Biochemist: The target is UPF0292 protein TK1411 from Thermococci: MYPENYKRFLELIDKLREFEGALIVEGLRDEVALRNLGVRAEIIRLSRLPLSEVALIASSHKEVMILTDFDKKGEELAKKLLNYLAGYPCSVDIETWKELRKLVRKDIKGVEDLYGLYLRVVSVSDPLLEGIQ

The starting nanobody, numbered sequentially, is: QVQLVESGGGLVQAGGSLRLSCAASGRTSSIFIMGWFRQAPGKERDIVAAITIGSGSTYYADSVKGRFTISRDNAKNTVYLQMNSLKPEDTAVYYCNAPYPREGTRSGAYSWGQGTQVTVSS

In silico complex, binder last:
Amino acid sequence: MYPENYKRFLELIDKLREFEGALIVEGLRDEVALRNLGVRAEIIRLSRLPLSEVALIASSHKEVMILTDFDKKGEELAKKLLNYLAGYPCSVDIETWKELRKLVRKDIKGVEDLYGLYLRVVSVSDPLLEGIQ
Amino acid sequence: QVQLVESGGGLVQAGGSLRLSCAASGRTSSIFIMGWFRQAPGKERDIVAAITIGSGSTYYADSVKGRFTISRDNAKNTVYLQMNSLKPEDTAVYYCNAPYPREGTRSGAYSWGQGTQVTVSS
């Protein structure tokens, strides 16, 4: 990842931490990575249930975020989930996934690797210890 | 504000062991992640190991997995890095940091200290 993208990457991680809806991931290792990043949203794993059932469960929330892996399989899953969710009144965030993929696809393949990447970005980032905001 | 102080560095022969300590003071209830980082001469600082305070979940860089162990004392605000089977490539200044405070939603309410030197001779 180029240094000019570190700030945007950290902003997206902060967005994940602030998210309170239902967050859809592929598997347990993705969930563990997100919990280590401080994500507190309900996490629903695709590996446990059929896609239609995942969409139904997620739709009980007003907001749904899709975070599949950044490879071809992950993109196909995201498209299928988006189609299932279109039948429900919930708001679906796919844009966070698109932005993350653009920033990280040359460094990592999946959501499970976000925590390690975060720690590496932090290791080379300038201190942000200023003010109260 | 949290203050973190590293200690325990020194000179050791290859194959030896060292234990680093990171003592936290101040608003320590705000700490969610504690990490060990290192910077070798002429290289950028990089992650070594991290621990999530609540769950105890650990992370290790591939280069140290199986040789280094991060741990914390439940009764104290101190995190340790046990370094076994040390190699000359482990020579670096080692830093601890708490990159994610519980109170903030923003990454980076943190600063780097002076670190502790570890030198591994062949």
């Amino acid at each position: 990842m180029y240094p000019e993208n570190y700030k945007r990457f950290l902003e997206l991680i902060d967005k994940l931490r602030e998210f309170e809806g239902a967050l859809i991931v592929e598997g347990l290792r993705d969930e563990v990575a997100l919990r280590n990043l401080g994500v507190r949203a309900e996490i629903i794993r695709l590996s446990r249930l059929p896609l239609s059932e995942v969409a139904l469960i997620a739709s009980s929330h007003k907001e749904v975020m899709i975070l599949t892996d950044f490879d071809k399989k992950g993109e196909e899953l995201a498209k299928k989930l988006l189609n299932y969710l279109a039948g429900y009144p919930c708001s679906v965030d796919i844009e966070t996934w698109k932005e993350l993929r653009k920033l990280v696809r040359k460094d990592i393949k999946g959501v499970e690797d976000l925590y390690g990447l975060y720690l590496r970005v932090v290791s080379v980032s300038d201190p942000l210890l200023e003010g109260i905001q | 504000q949290v203050q973190l102080v590293e200690s325990g560095g020194g000179l050791v022969q290859a194959g030896g062991s060292l234990r680093l300590s990171c003592a936290a003071s101040g608003r320590t209830s705000s700490i969610f992640i504690m990490g060990w980082f290192r910077q070798a001469p002429g290289k950028e600082r990089d992650i070594v190991a991290a621990i999530t305070i609540g769950s105890g979940s650990t992370y290790y860089a591939d280069s140290v997995k199986g040789r280094f162990t991060i741990s914390r004392d439940n009764a104290k605000n101190t995190v340790y890095l046990q370094m076994n089977s040390l190699k000359p490539e482990d020579t670096a200044v080692y830093y601890c940091n708490a990159p994610y405070p519980r109170e903030g939603t923003r990454s980076g309410a943190y600063s780097w200290g002076q670190g502790t030197q570890v030198t591994v001779s062949s």

Structural biologist: All structures and binding outcomes here come from computation, not measurement.

Biochemist: What happens with serine 55 to aspartate in the nanobody's CDR2? The serine grazes the target's Asn36.

Structural biologist: The design underperforms the starting baseline by far in silico. Asp55 finds no steady contact, the binder's Thr52 trades its hydrogen bond to Asn36 for packing, and its Phe32 leaves Asn36. The replacement seems to unsettle its neighbours.

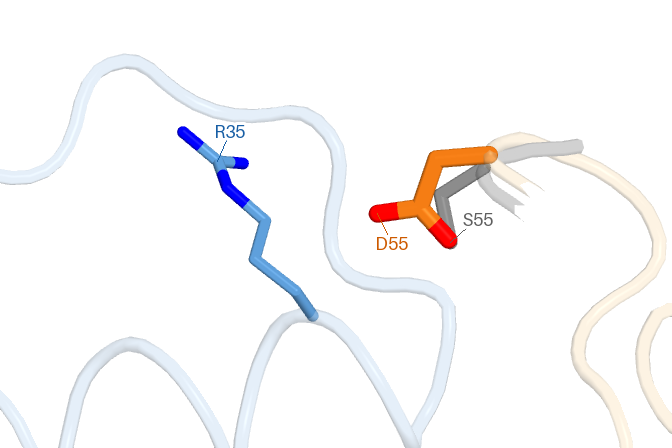
Serine 55 to aspartate near target Arg35, with the old binder overlaid on the new pose; old side chains are gray, new ones orange and target residues blue. Throughout, dashed lines are the polar contacts of just the one model drawn; the description keeps to bonds found in a majority of the models.

Biochemist: And glycine 108 to alanine with tyrosine 110 to phenylalanine, in CDR3? Gly108 has no steady partner; Tyr110 rests on the target's Val122.

Structural biologist: In silico, the pair underperforms heavily. Ala108 skims the target's Glu130, and Phe110 meets Leu10, Val122 and Ser125. The pose shifts, and the binder's Ile33 loses target Tyr115, so local packing may come at a cost elsewhere.

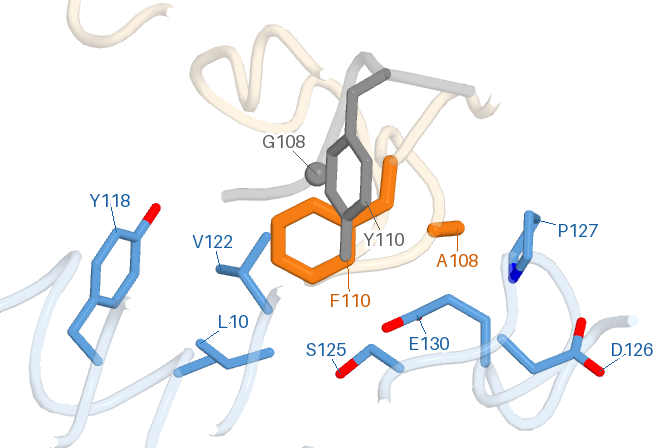
Glycine 108 to alanine and tyrosine 110 to phenylalanine, with target Leu10, Val122, Ser125 and Glu130.

Biochemist: What about proline 99 to glutamate? This CDR3 proline lies against target Val122, and its backbone hydrogen-bonds to Tyr118.

Structural biologist: It underperforms by a wide margin in silico. Glu99 forms a salt bridge with target Arg17 and a hydrogen bond with Tyr118, but loses Val122 as the pose moves. Those bonds may not repay the cost of stripping water from a charge.

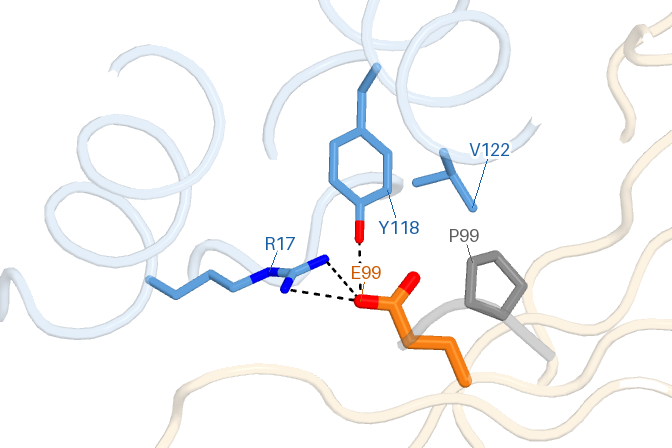
Proline 99 to glutamate, with target Arg17, Tyr118 and Val122.

Biochemist: In CDR2, Ala50 sits against target Leu119 and Thr52 hydrogen-bonds to Asn36. How does alanine 50 to valine fare with threonine 52 to serine?

Structural biologist: That design underperforms severely in silico and has no reliable pose. Valine might crowd Leu119, but the replacements cannot be judged separately.

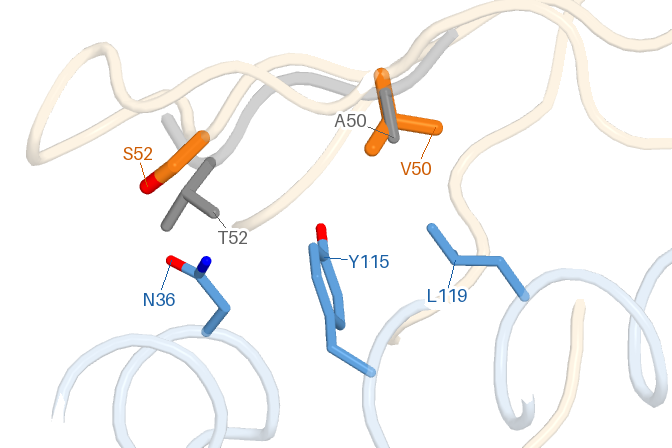
Alanine 50 to valine and threonine 52 to serine, with target Asn36, Tyr115 and Leu119.

Biochemist: Take phenylalanine 32 to isoleucine in CDR1, plus threonine 105 to isoleucine in CDR3. Phe32 covers target Asn36 and Gly38; Thr105 brushes Asp14.

Structural biologist: Together they underperform in silico. Ile105 still only brushes Asp14, while Ile32 merely grazes target Arg17. Losing the broad aromatic face is a plausible, unisolated cause.

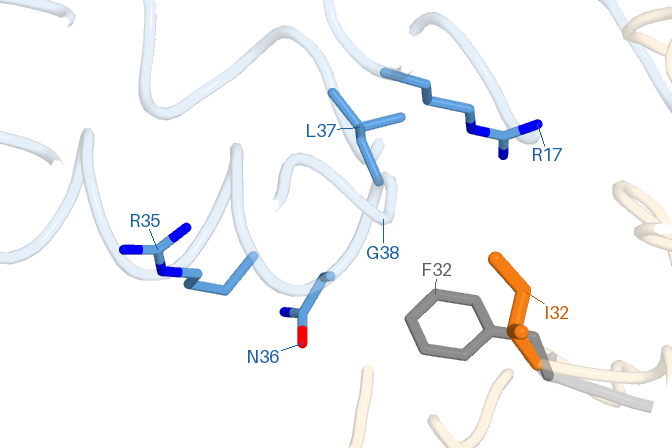
Phenylalanine 32 to isoleucine, with target Arg17, Asn36 and Gly38.

Biochemist: Ser57 in CDR2 hydrogen-bonds to target Asn36, and Tyr110 touches Val122. What of serine 57 to leucine with tyrosine 110 to isoleucine?

Structural biologist: The design greatly underperforms in silico, with no trustworthy placement. Leucine's side chain cannot hydrogen-bond and isoleucine lacks a ring; either could matter.

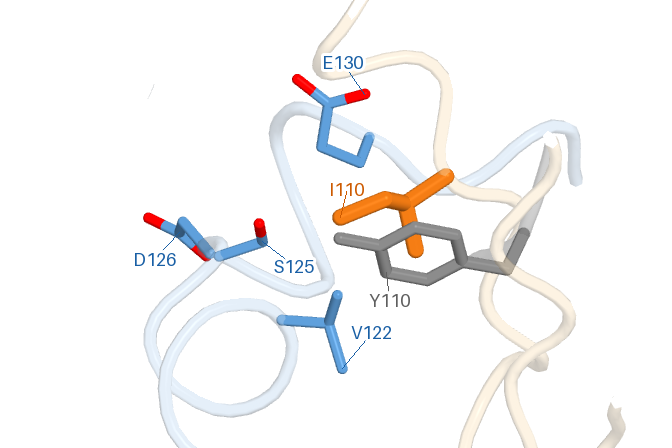
Tyrosine 110 to isoleucine, with target Val122, Ser125 and Glu130.

Biochemist: And proline 99 to threonine with serine 111 to tyrosine? Pro99 contacts target Tyr118 and Val122; Ser111 just reaches Pro127.

Structural biologist: In silico, this underperforms sharply. The pose is too uncertain for contacts to explain why.

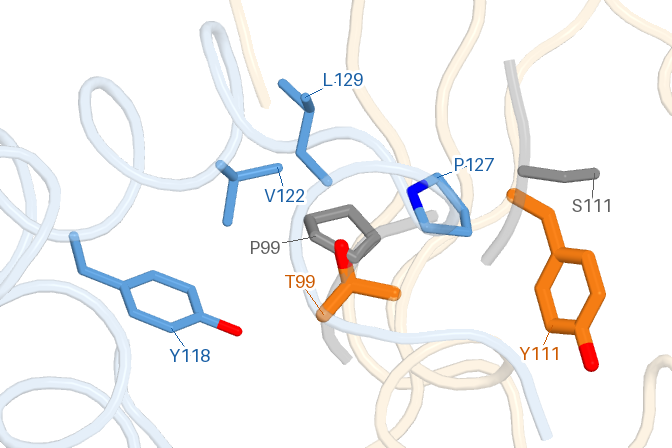
Proline 99 to threonine and serine 111 to tyrosine, with target Tyr118, Val122 and Pro127.

Biochemist: How about alanine 109 to glycine, at a CDR3 position without a steady contact?

Structural biologist: It roughly matches the baseline in silico and is not kept. Gly109 skims target Pro127 and the binder's Pro99 gains Leu119. The methyl group appears dispensable.

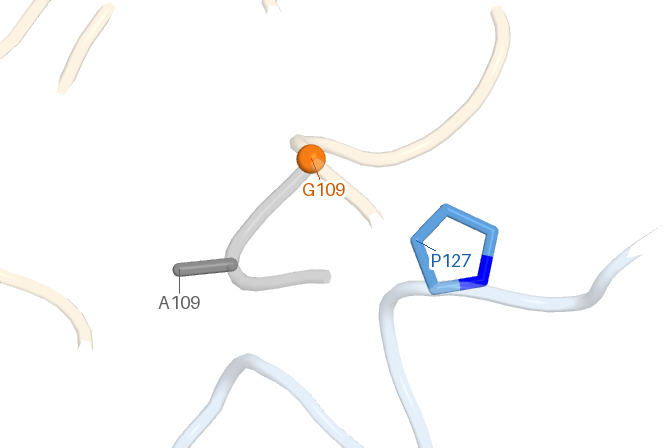
Alanine 109 to glycine near target Pro127, with the old binder overlaid on the new pose.

Biochemist: Back at the serine grazing target Asn36, what does serine 55 to tyrosine do?

Structural biologist: It underperforms in silico, though less than aspartate. The ring leans on target Arg35, but Thr52 again loses its hydrogen bond to Asn36. In this pose, larger residues may disturb the loop.

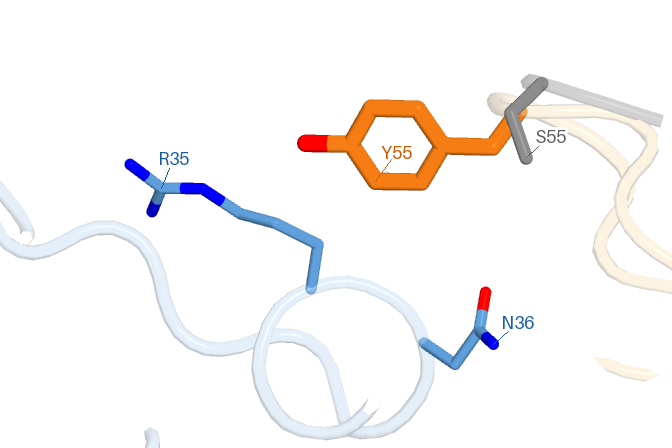
Serine 55 to tyrosine, with target Arg35 and Asn36.

Biochemist: What about proline 101 to phenylalanine? This CDR3 proline makes no lasting target contact.

Structural biologist: It outperforms in silico and becomes the baseline. Phe101 only grazes target Arg17 and Gly38, but the pose shifts and the binder's Phe32 and Arg106 settle against Arg17. Phe32 leaves Asn36, Ile47 leaves target Arg120, and Thr52 swaps its Asn36 hydrogen bond for packing, so that bond is not essential. The benefit is probably indirect, through a reshaped CDR3.

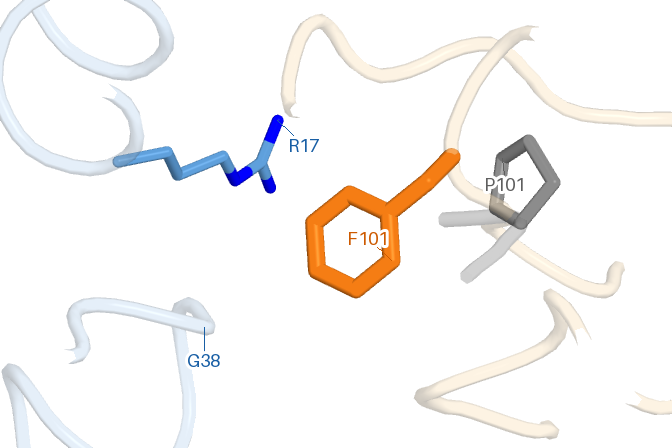
Proline 101 to phenylalanine, with target Arg17 and Gly38.

Biochemist: Now Thr52 rests on target Asn36, and Tyr110 on Val122, Ser125 and Pro127. What follows from threonine 52 to isoleucine with tyrosine 110 to histidine?

Structural biologist: The pair drastically underperforms the new baseline in silico. Without a dependable pose, contacts offer no explanation.

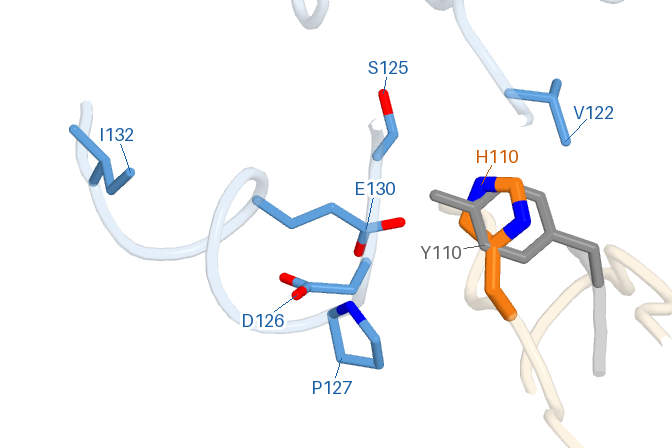
Tyrosine 110 to histidine, with target Val122, Ser125 and Pro127.

Biochemist: Suppose tyrosine 110 to histidine comes with glycine 108 to alanine instead. Tyr110 has those same contacts, and Gly108's backbone hydrogen-bonds to target Asp14.

Structural biologist: This outperforms in silico, and both replacements join the baseline. Ala108 keeps the backbone bond, and neighbouring Ser107 gains Asp14. His110 retains Val122 and hydrogen-bonds to target Tyr118 and Glu130. Alanine may steady the loop while histidine suits a partly polar patch, though neither is isolated. Histidine's acceptance here casts suspicion on Ile52 in the previous design.

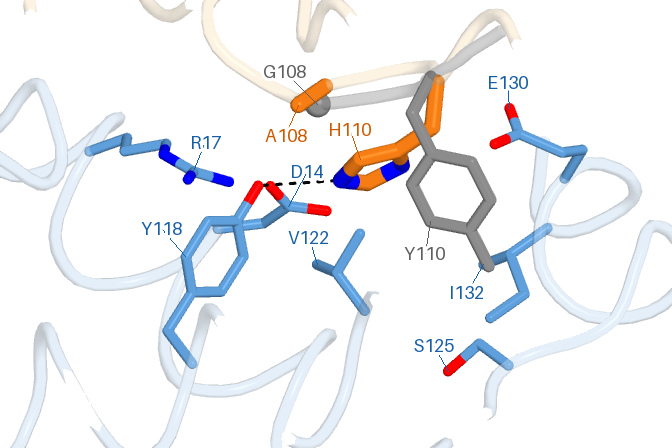
Glycine 108 to alanine and tyrosine 110 to histidine, with target Asp14, Tyr118, Val122 and Glu130.

Biochemist: And glycine 54 to aspartate in CDR2, with proline 99 to valine? Gly54 has no steady partner, and Pro99 now scarcely reaches target Tyr118.

Structural biologist: The combination outperforms in silico, so both carry forward. Asp54 has no steady partner either, and Val99 scarcely reaches Tyr118. The contacts do not explain the gain.

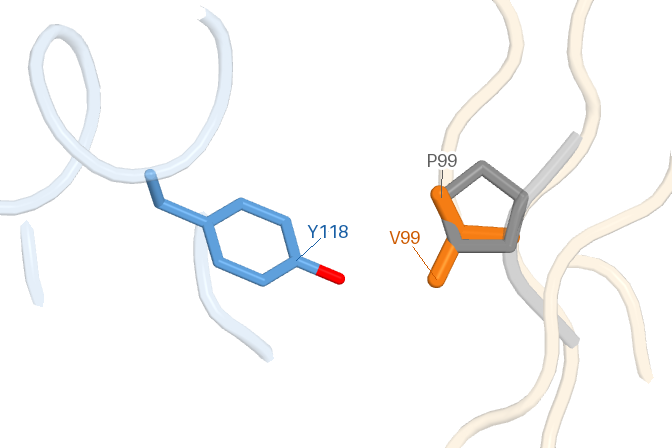
Proline 99 to valine, with target Tyr118.

Biochemist: What about alanine 109 to serine with histidine 110 to tyrosine? Ala109 brushes target Gln133; His110 bonds to Tyr118 and Glu130 and touches Val122.

Structural biologist: It comes out about level in silico, so the baseline stands. Ser109 still brushes Gln133. Tyr110 loses Glu130 but hydrogen-bonds to Tyr118 and nestles against it, Val122 and Leu129. Either polar ring seems to serve here.

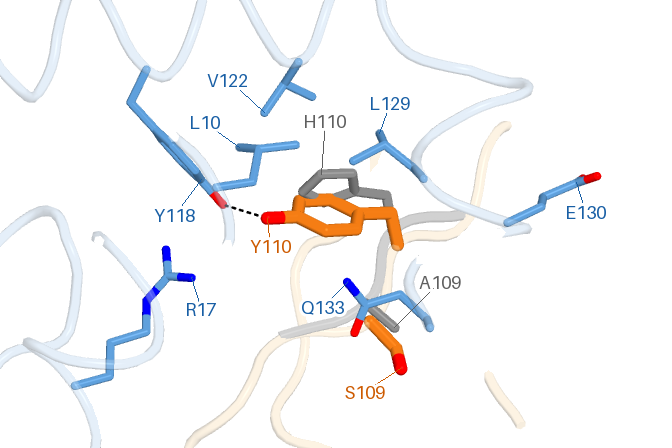
Alanine 109 to serine and histidine 110 to tyrosine, with target Tyr118, Val122, Leu129, Glu130 and Gln133.

Biochemist: And threonine 52 to glutamine with valine 99 to histidine? Thr52 lies against target Asn36, while Val99 grazes Tyr118.

Structural biologist: They underperform in silico and are dropped. Gln52 keeps Asn36, and His99 hydrogen-bonds to Tyr118 and presses on Val122. However, the binder's Phe37 loses Val122, and its Arg102 loses a bond to target Ile132's backbone. Histidine may displace existing contacts, though glutamine could share responsibility.

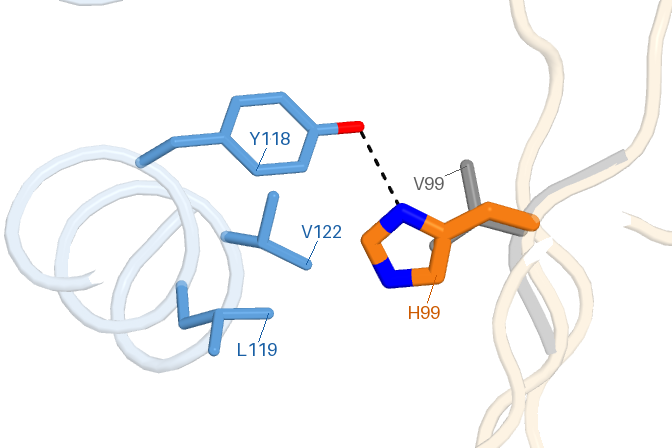
Valine 99 to histidine, with target Tyr118, Leu119 and Val122.

Biochemist: Which design is best overall?

Structural biologist: The one carrying Asp54, Val99, Phe101, Ala108 and His110. It far outperforms the start in silico, with a confidently predicted interface: QVQLVESGGGLVQAGGSLRLSCAASGRTSSIFIMGWFRQAPGKERDIVAAITIDSGSTYYADSVKGRFTISRDNAKNTVYLQMNSLKPEDTAVYYCNAVYFREGTRSAAHSWGQGTQVTVSS

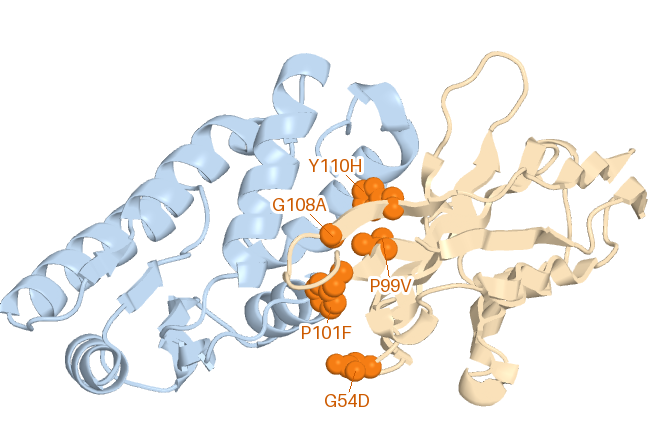
The final complex, with the target pale blue, the binder pale orange and side chains differing from the start as orange spheres.

Biochemist: So what does this target want from a binder?

Structural biologist: The predictions favor hydrophobic and aromatic cover for the target's helical stretch from Tyr115 to Val124. The binder supplies Ile33, Ala50 and Tyr59, plus framework Phe37, Ile47 and Trp112, while Arg45 hydrogen-bonds to target Ser123. Around target Asn36 and Gly38, they favor aromatic Phe32 and small, polar Thr52, Ser55 and Ser57.

In CDR3, they favor Phe101 and a hydrogen-bonding ring at 110, beside target Tyr118 and Val122. Arg102 bonds to the backbone of the target's tail and Arg106 to that of Arg17 and Gly38, while the backbone from 106 to 108 engages Asp14 and Glu18. Position 109 tolerates small residues.

They disfavor aspartate or tyrosine at 55 and glutamate at 99. Replacing Thr52 or putting other polar residues at 99 also looks risky, though that evidence comes only from paired replacements.